Scientist: Which surface of the target, a Nudix hydrolase domain-containing protein, does this 80-residue minibinder cover?

The target is: MRWKNLRERTVYENRWFSVNLADVRLPDGRHLDHYLIRLRPVAVATVVNAANEVLLLWRHRFITDAWGWELAAGVVEDGEDIEVAAAREMEEETGWRPGPLRHLLSVEPSNGLTDARHHIYWAEEAAYVGPPEDDFESDRRAWVPLKSVPDMVARGEVPAANMAAALLLLHHIRLG

The starting binder is: MKSIREIVDELKEELIERYNKLSSANQKGESKEKLLELAREVLPILNELISYLDDEEIKDDKPIKGFVEEVTDYIERIKQ

A model of the two together, with the target as the first chain:
Amino acid sequence: MRWKNLRERTVYENRWFSVNLADVRLPDGRHLDHYLIRLRPVAVATVVNAANEVLLLWRHRFITDAWGWELAAGVVEDGEDIEVAAAREMEEETGWRPGPLRHLLSVEPSNGLTDARHHIYWAEEAAYVGPPEDDFESDRRAWVPLKSVPDMVARGEVPAANMAAALLLLHHIRLG
Amino acid sequence: MKSIREIVDELKEELIERYNKLSSANQKGESKEKLLELAREVLPILNELISYLDDEEIKDDKPIKGFVEEVTDYIERIKQ
């Protein structure tokens, strides 16, 4: 049975997100007030070379105060094609311009709270165009063997769920 | 009469070029012997660029330092 979003109002908003309150009707006719966050889509990209090494960023996330391996990612701009955004974000954050991108997976990182969607792509080749001008998003870029990925995830070195899912799928595709 | 910044920028462009050559060969699945040959061509440029990293004009240039570290790591992985 489907729950029905009857109406939704904004409680708070800024240029990055809104916090909304929904009046939800349950299948038995009862109403539930449910907070949710409206977010823009995110594009994610990486590359896996012929030696089965994947391009990663070593990155600190201030909210959780934790370090982790991530793929390059960013918000899709208004009117921008998602695949174009993925290539752009990868070049901006890593200095690598990807060759032809292939869709890997799309995920909803917290679909009980937010409508955020992450669209994840990969390429089999890339060209280095120089160090990124805005190098504040990561301390280190590295080519990491895909064979190491399951152990990295198990050790908590890939704490972001979308990144862990992407890397485990790439491991399966190339080594599985 | 080149400034330190100009020398570093030229070394950076040469390093980009040689890193691309090495990475392209690796992406194509070239032999380890070929990759090691290309890595040896990278090392003189890399080492010269490293020699400037403590200069007052360069020491706060995080993009250059990050690039040097990336290439160093890449070569070490090729050697493994």

Colleague: Binder helices 1 and 3 lie across strands and loops bearing the target's aromatic Trp96, Tyr128 and Trp143, along with charged residues such as Glu53 and Arg141. All structures and binding effects here are computed, not measured. Each variant is compared with the parent, the best design so far.

Scientist: Binder Ile16 rests against target Tyr128 and Gly130. Where does I16A stand relative to the parent?

Colleague: Behind it in predicted binding. Alanine keeps Tyr128 but loses Gly130, so it is probably too short to fill the space.

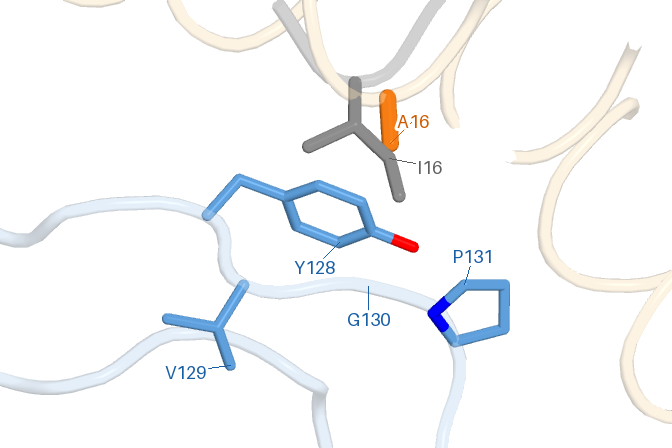
I16A near target Tyr128 and Gly130, with the old side chain gray, the new one orange and target residues blue. Dashes in these pictures mark polar contacts in a single prediction; the discussion ignores those that don't recur across predictions.

Scientist: Binder Lys12 leans on target Pro131. Briefly, K12P and binding?

Colleague: It is predicted to impair binding greatly. Proline makes no lasting target contact and, lacking a backbone NH, may also disrupt helix 1.

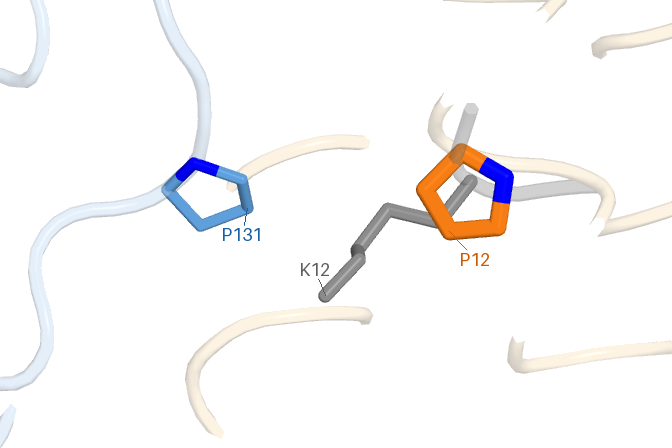
K12P beside target Pro131.

Scientist: True or false: I16L, at the binder's contact with target Tyr128 and Gly130, would boost affinity.

Colleague: False; predicted affinity goes down. Leucine keeps Tyr128 but trades Gly130 for Val129, and binder Lys12 loses target Pro131. Leucine matches isoleucine in size, so the branching seems to matter.

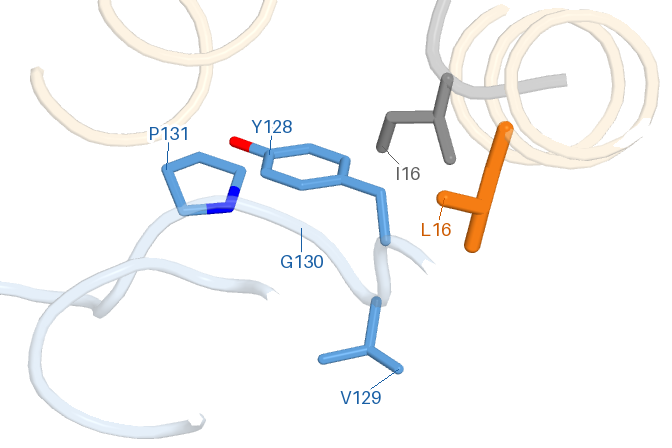
I16L beside target Tyr128, Val129, Gly130 and Pro131.

Scientist: Binder Glu69 has no consistent target contact. Would E69Y bind any differently?

Colleague: Essentially no differently, as modelled. Tyrosine finds no regular partner either, which likely explains it. The parent stays.

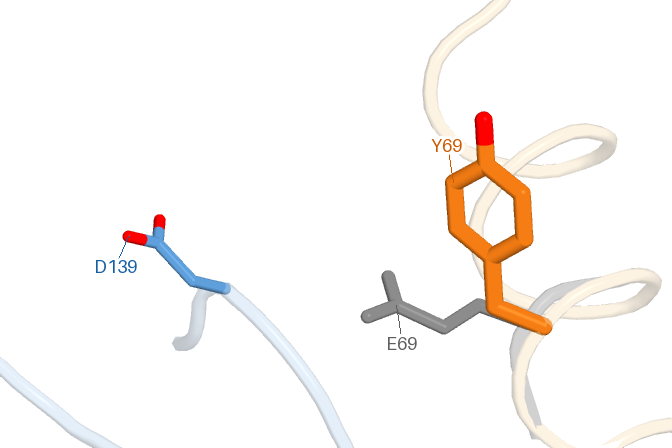
E69Y with target Asp139.

Scientist: Binder Asn26 only grazes target Asn49, Ala50 and Glu53. Does N26V raise binding?

Colleague: It does, by a large predicted margin, and this variant becomes the parent. Valine settles against Asn49. A compact nonpolar side chain apparently turns a glancing contact into a snug one, even against a polar residue.

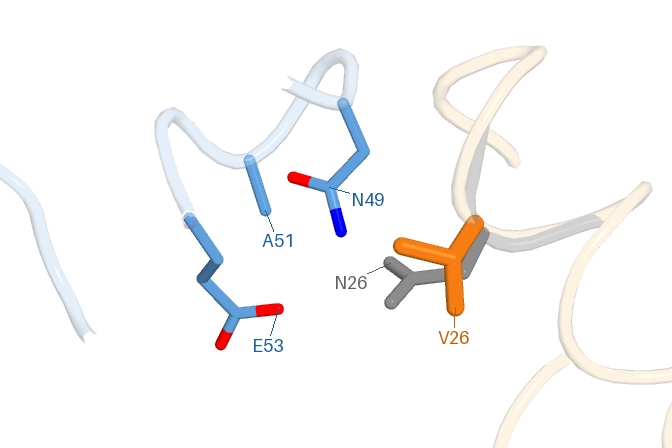
N26V near target Asn49, Ala51 and Glu53.

Scientist: In this parent, binder Ile16 still meets target Tyr128 and Gly130. Where does I16L stand now?

Colleague: Far behind, the predictions say. Leucine again shifts from Gly130 to Val129, while binder Lys12 and Pro63 lose target Pro131 and Asp135, respectively. Its shape may unsettle the fit along that loop.

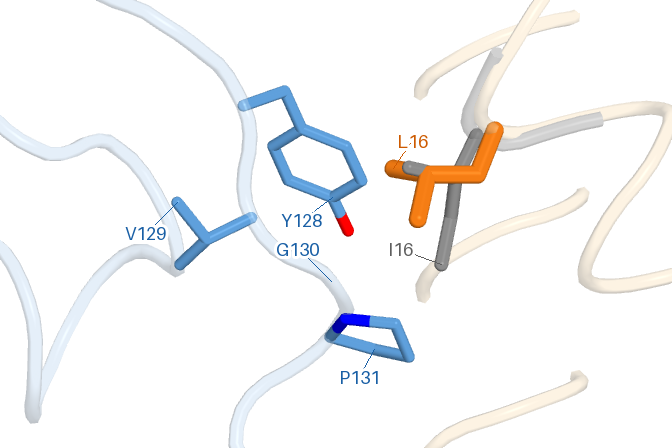
I16L near target Tyr128 through Pro131.

Scientist: And I16F, at that same contact with target Tyr128 and Gly130: what does it do to binding?

Colleague: It severely impairs predicted binding, and the binder can't be placed reliably. The ring may be too bulky, though there are no trustworthy contacts to show it.

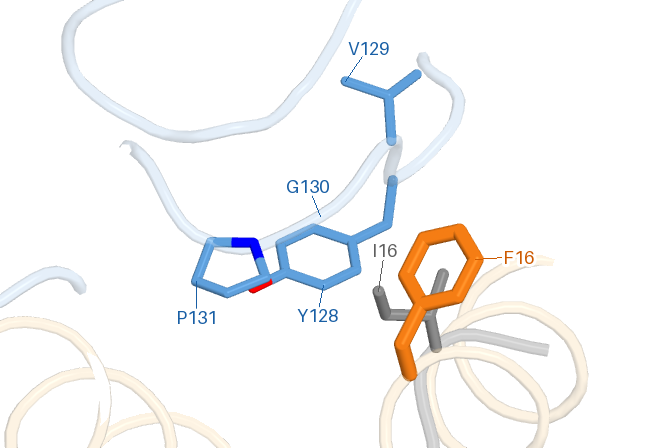
I16F with target Tyr128 through Pro131.

Scientist: Binder Arg77 forms a salt bridge with target Glu53 and touches Pro145. True or false: R77Q would boost affinity.

Colleague: True, computed affinity goes up, and R77Q joins N26V in the parent. Glutamine hydrogen-bonds to target Glu53 and the backbone of Trp143, while binder Tyr74 now contacts Glu53 and hydrogen-bonds to it. The shorter side chain may leave room for a network that outweighs the salt bridge.

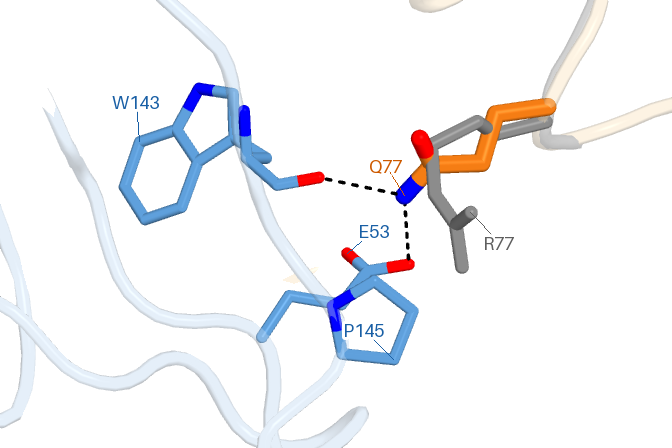
R77Q among target Glu53, Trp143 and Pro145.

Scientist: Binder Ser23 sits against target Trp96. Would S23M change binding?

Colleague: Hardly at all in the prediction, so serine stays. Methionine reaches target Trp143 as well as Trp96; the contacts don't explain why that brings no gain.

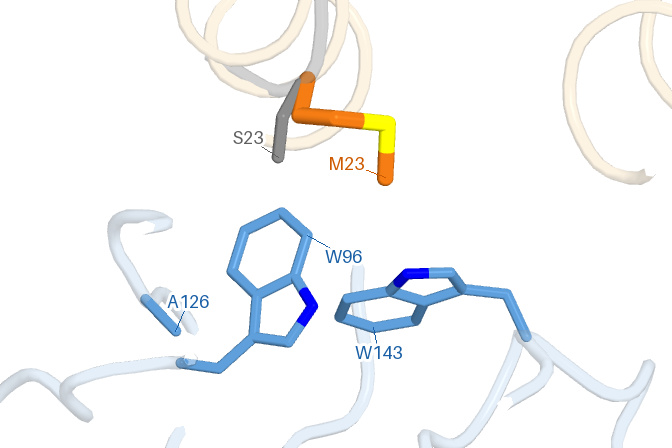
S23M near target Trp96, Ala126 and Trp143.

Scientist: Binder Tyr19 nestles against target Trp96 and Tyr128. Say whether Y19W raises binding.

Colleague: It doesn't; predicted binding is flat, and tyrosine stays. Tryptophan keeps both partners, suggesting either aromatic side chain suits this patch.

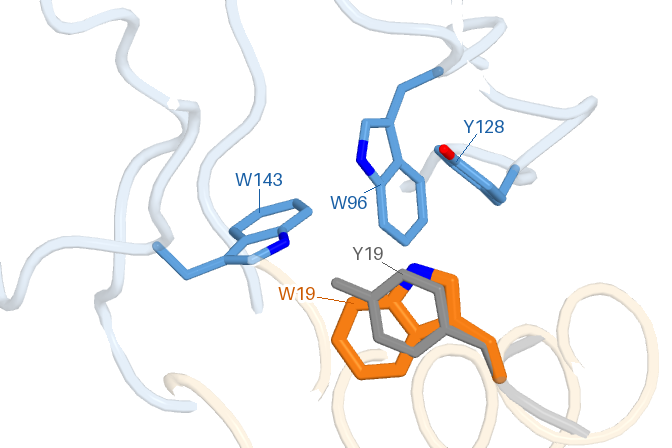
Y19W among target Trp96, Tyr128 and Trp143.

Scientist: Y19E also replaces the ring lying against target Trp96 and Tyr128. Where does that variant stand?

Colleague: Far behind the parent in modelled binding, and no dependable arrangement of the complex emerges. Glutamate presumably gives up the aromatic packing and puts a charge where it is costly to bury.

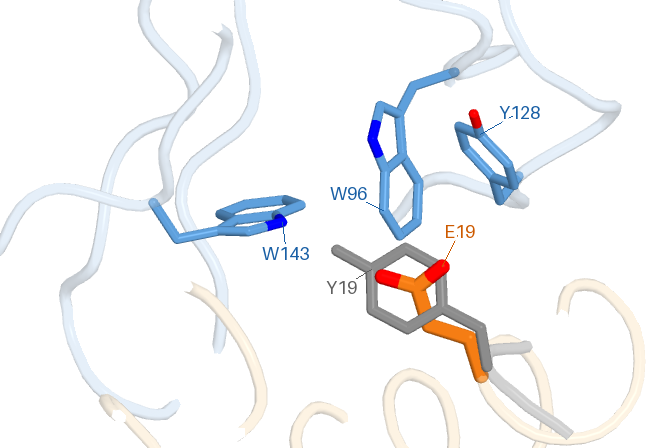
Y19E laid onto the parent's pose, with target Trp96, Tyr128 and Trp143.

Scientist: Binder Glu69 now brushes target Asp139 and Arg140. Briefly, E69H and binding?

Colleague: No appreciable effect is predicted, so the swap isn't kept. Histidine merely skims Arg140. This position seems too peripheral to matter much.

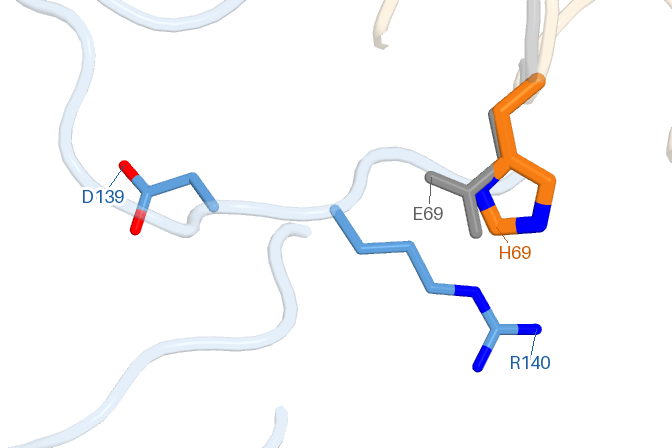
E69H near target Asp139 and Arg140.

Scientist: Binder Gln27 touches target Glu125 and hydrogen-bonds to the Ala126 backbone. True or false: Q27R would boost affinity.

Colleague: False; expected affinity stays level, and glutamine remains. Arginine adds a salt bridge to Glu125 but gives up the backbone bond, while binder Tyr19 gains a hydrogen bond to target Trp143. The gains and loss may cancel.

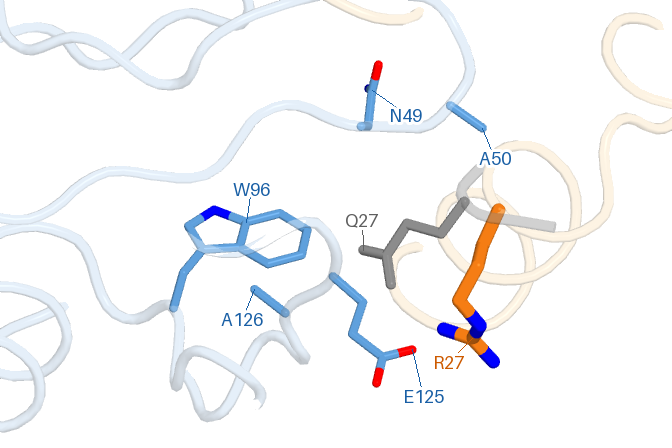
Q27R near target Asn49, Glu125 and Ala126.

Scientist: Binder Pro63 lies against target Pro131 and Glu133. Would P63V bind any differently?

Colleague: Yes, much more weakly, by prediction. Valine retains only Pro131. Binder Asn20 also loses its packing with target Tyr128, as does binder Tyr74 with target Glu53. Proline's rigid ring may help set how the whole binder sits.

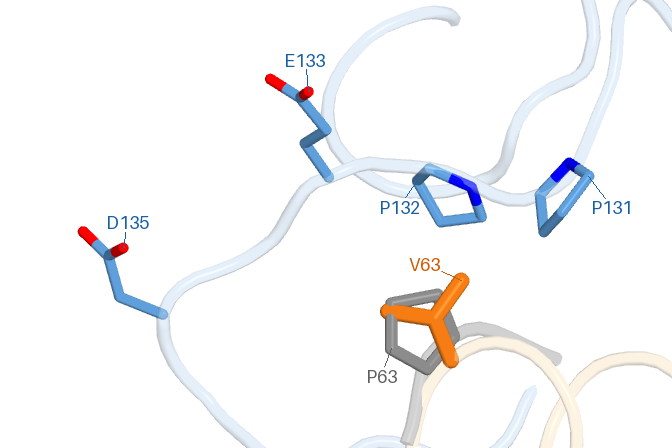
P63V beside target Pro131, Pro132, Glu133 and Asp135.

Scientist: Binder Val26 presses on target Asn49. Does V26A raise binding?

Colleague: It doesn't; it lowers predicted binding. Alanine scarcely reaches target Ala50, and binder Tyr74 loses its packing with target Glu53. Like the original asparagine, alanine seems to lack the nonpolar bulk to sit firmly against Asn49.

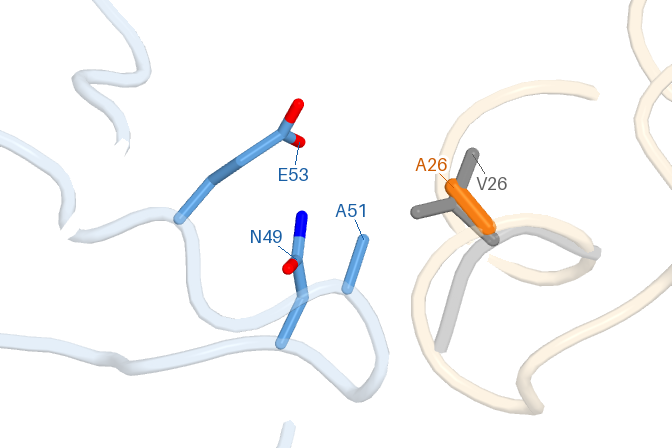
V26A near target Asn49, Ala51 and Glu53.

Scientist: Binder Ser23 contacts target Trp96. Where does S23F stand relative to the parent?

Colleague: Ahead in predicted binding, so it is carried forward. Phenylalanine spans target Asn49, Trp96, Ala126 and Trp143. Binder Tyr19 gains a hydrogen bond to target Trp143, and binder Gln27 meets target Asn49 while moving its backbone partner from Ala126 to Ala50. A flat, rigid ring probably fits here better than small serine or flexible methionine.

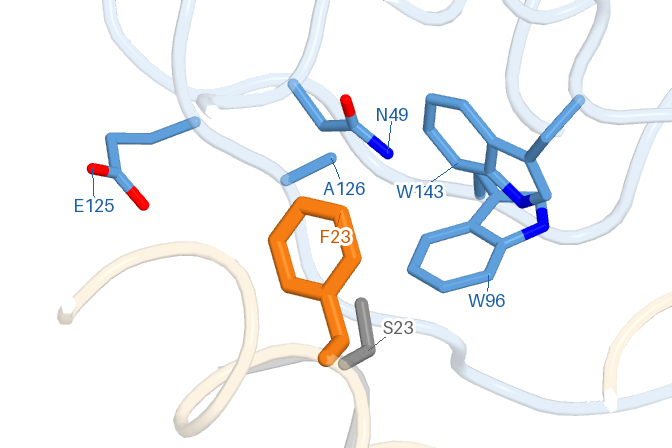
S23F among target Asn49, Trp96, Ala126 and Trp143.

Scientist: Binder Tyr74 rests on target Glu53 and Trp143, hydrogen-bonding to the former. Briefly, Y74R and binding?

Colleague: It sharply impairs computed binding. Arginine forms a salt bridge with Glu53 but loses the packing. Binder Tyr19 loses its bond to target Trp143, and binder Phe23 loses target Asn49 and Ala126. Charge pairing apparently can't replace the ring.

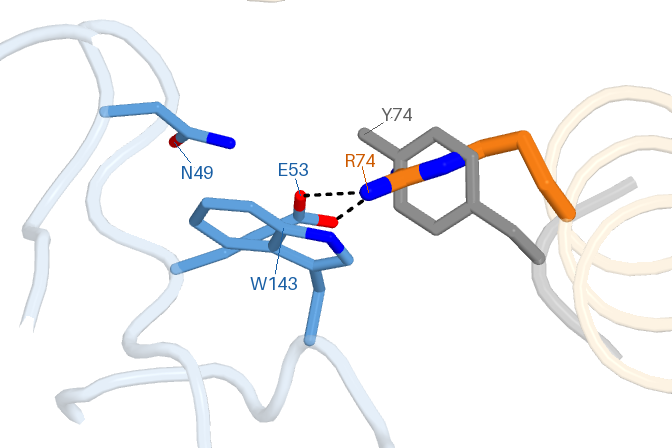
Y74R near target Asn49, Glu53 and Trp143.

Scientist: Which design comes out best overall?

Colleague: N26V/R77Q/S23F, predicted to bind far better than the start, with a confidently modelled interface.

Its sequence is: MKSIREIVDELKEELIERYNKLFSAVQKGESKEKLLELAREVLPILNELISYLDDEEIKDDKPIKGFVEEVTDYIEQIKQ

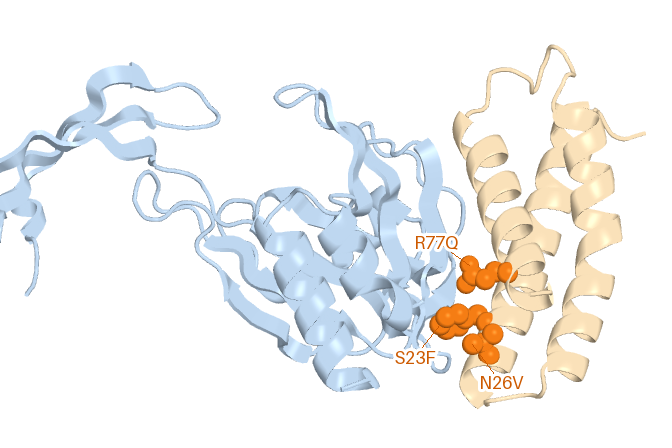
The final complex, with the target pale blue, the binder pale orange and the side chains changed by N26V/R77Q/S23F as orange spheres.

Scientist: So what does this target want from a binder?

Colleague: The predictions favor aromatic side chains against the target's Trp96, Tyr128 and Trp143: tyrosine or tryptophan at binder position 19, phenylalanine at 23 and tyrosine at 74. Nearby they favor particular shapes, with binder Ile16 against target Tyr128 and Gly130, binder Val26 against target Asn49, and binder Pro63 against target Pro131. At target Glu53, they prefer hydrogen bonds from binder Tyr74 and Gln77 to an arginine salt bridge from either position.

Binder position 69 tolerates tyrosine or histidine, and 27 tolerates arginine, without predicted gain. The swaps to avoid, by these predictions, are those that shrink, enlarge or rebranch binder Ile16, trim Val26, replace Pro63 with valine, put proline at 12, or exchange the rings at 19 and 74 for charges.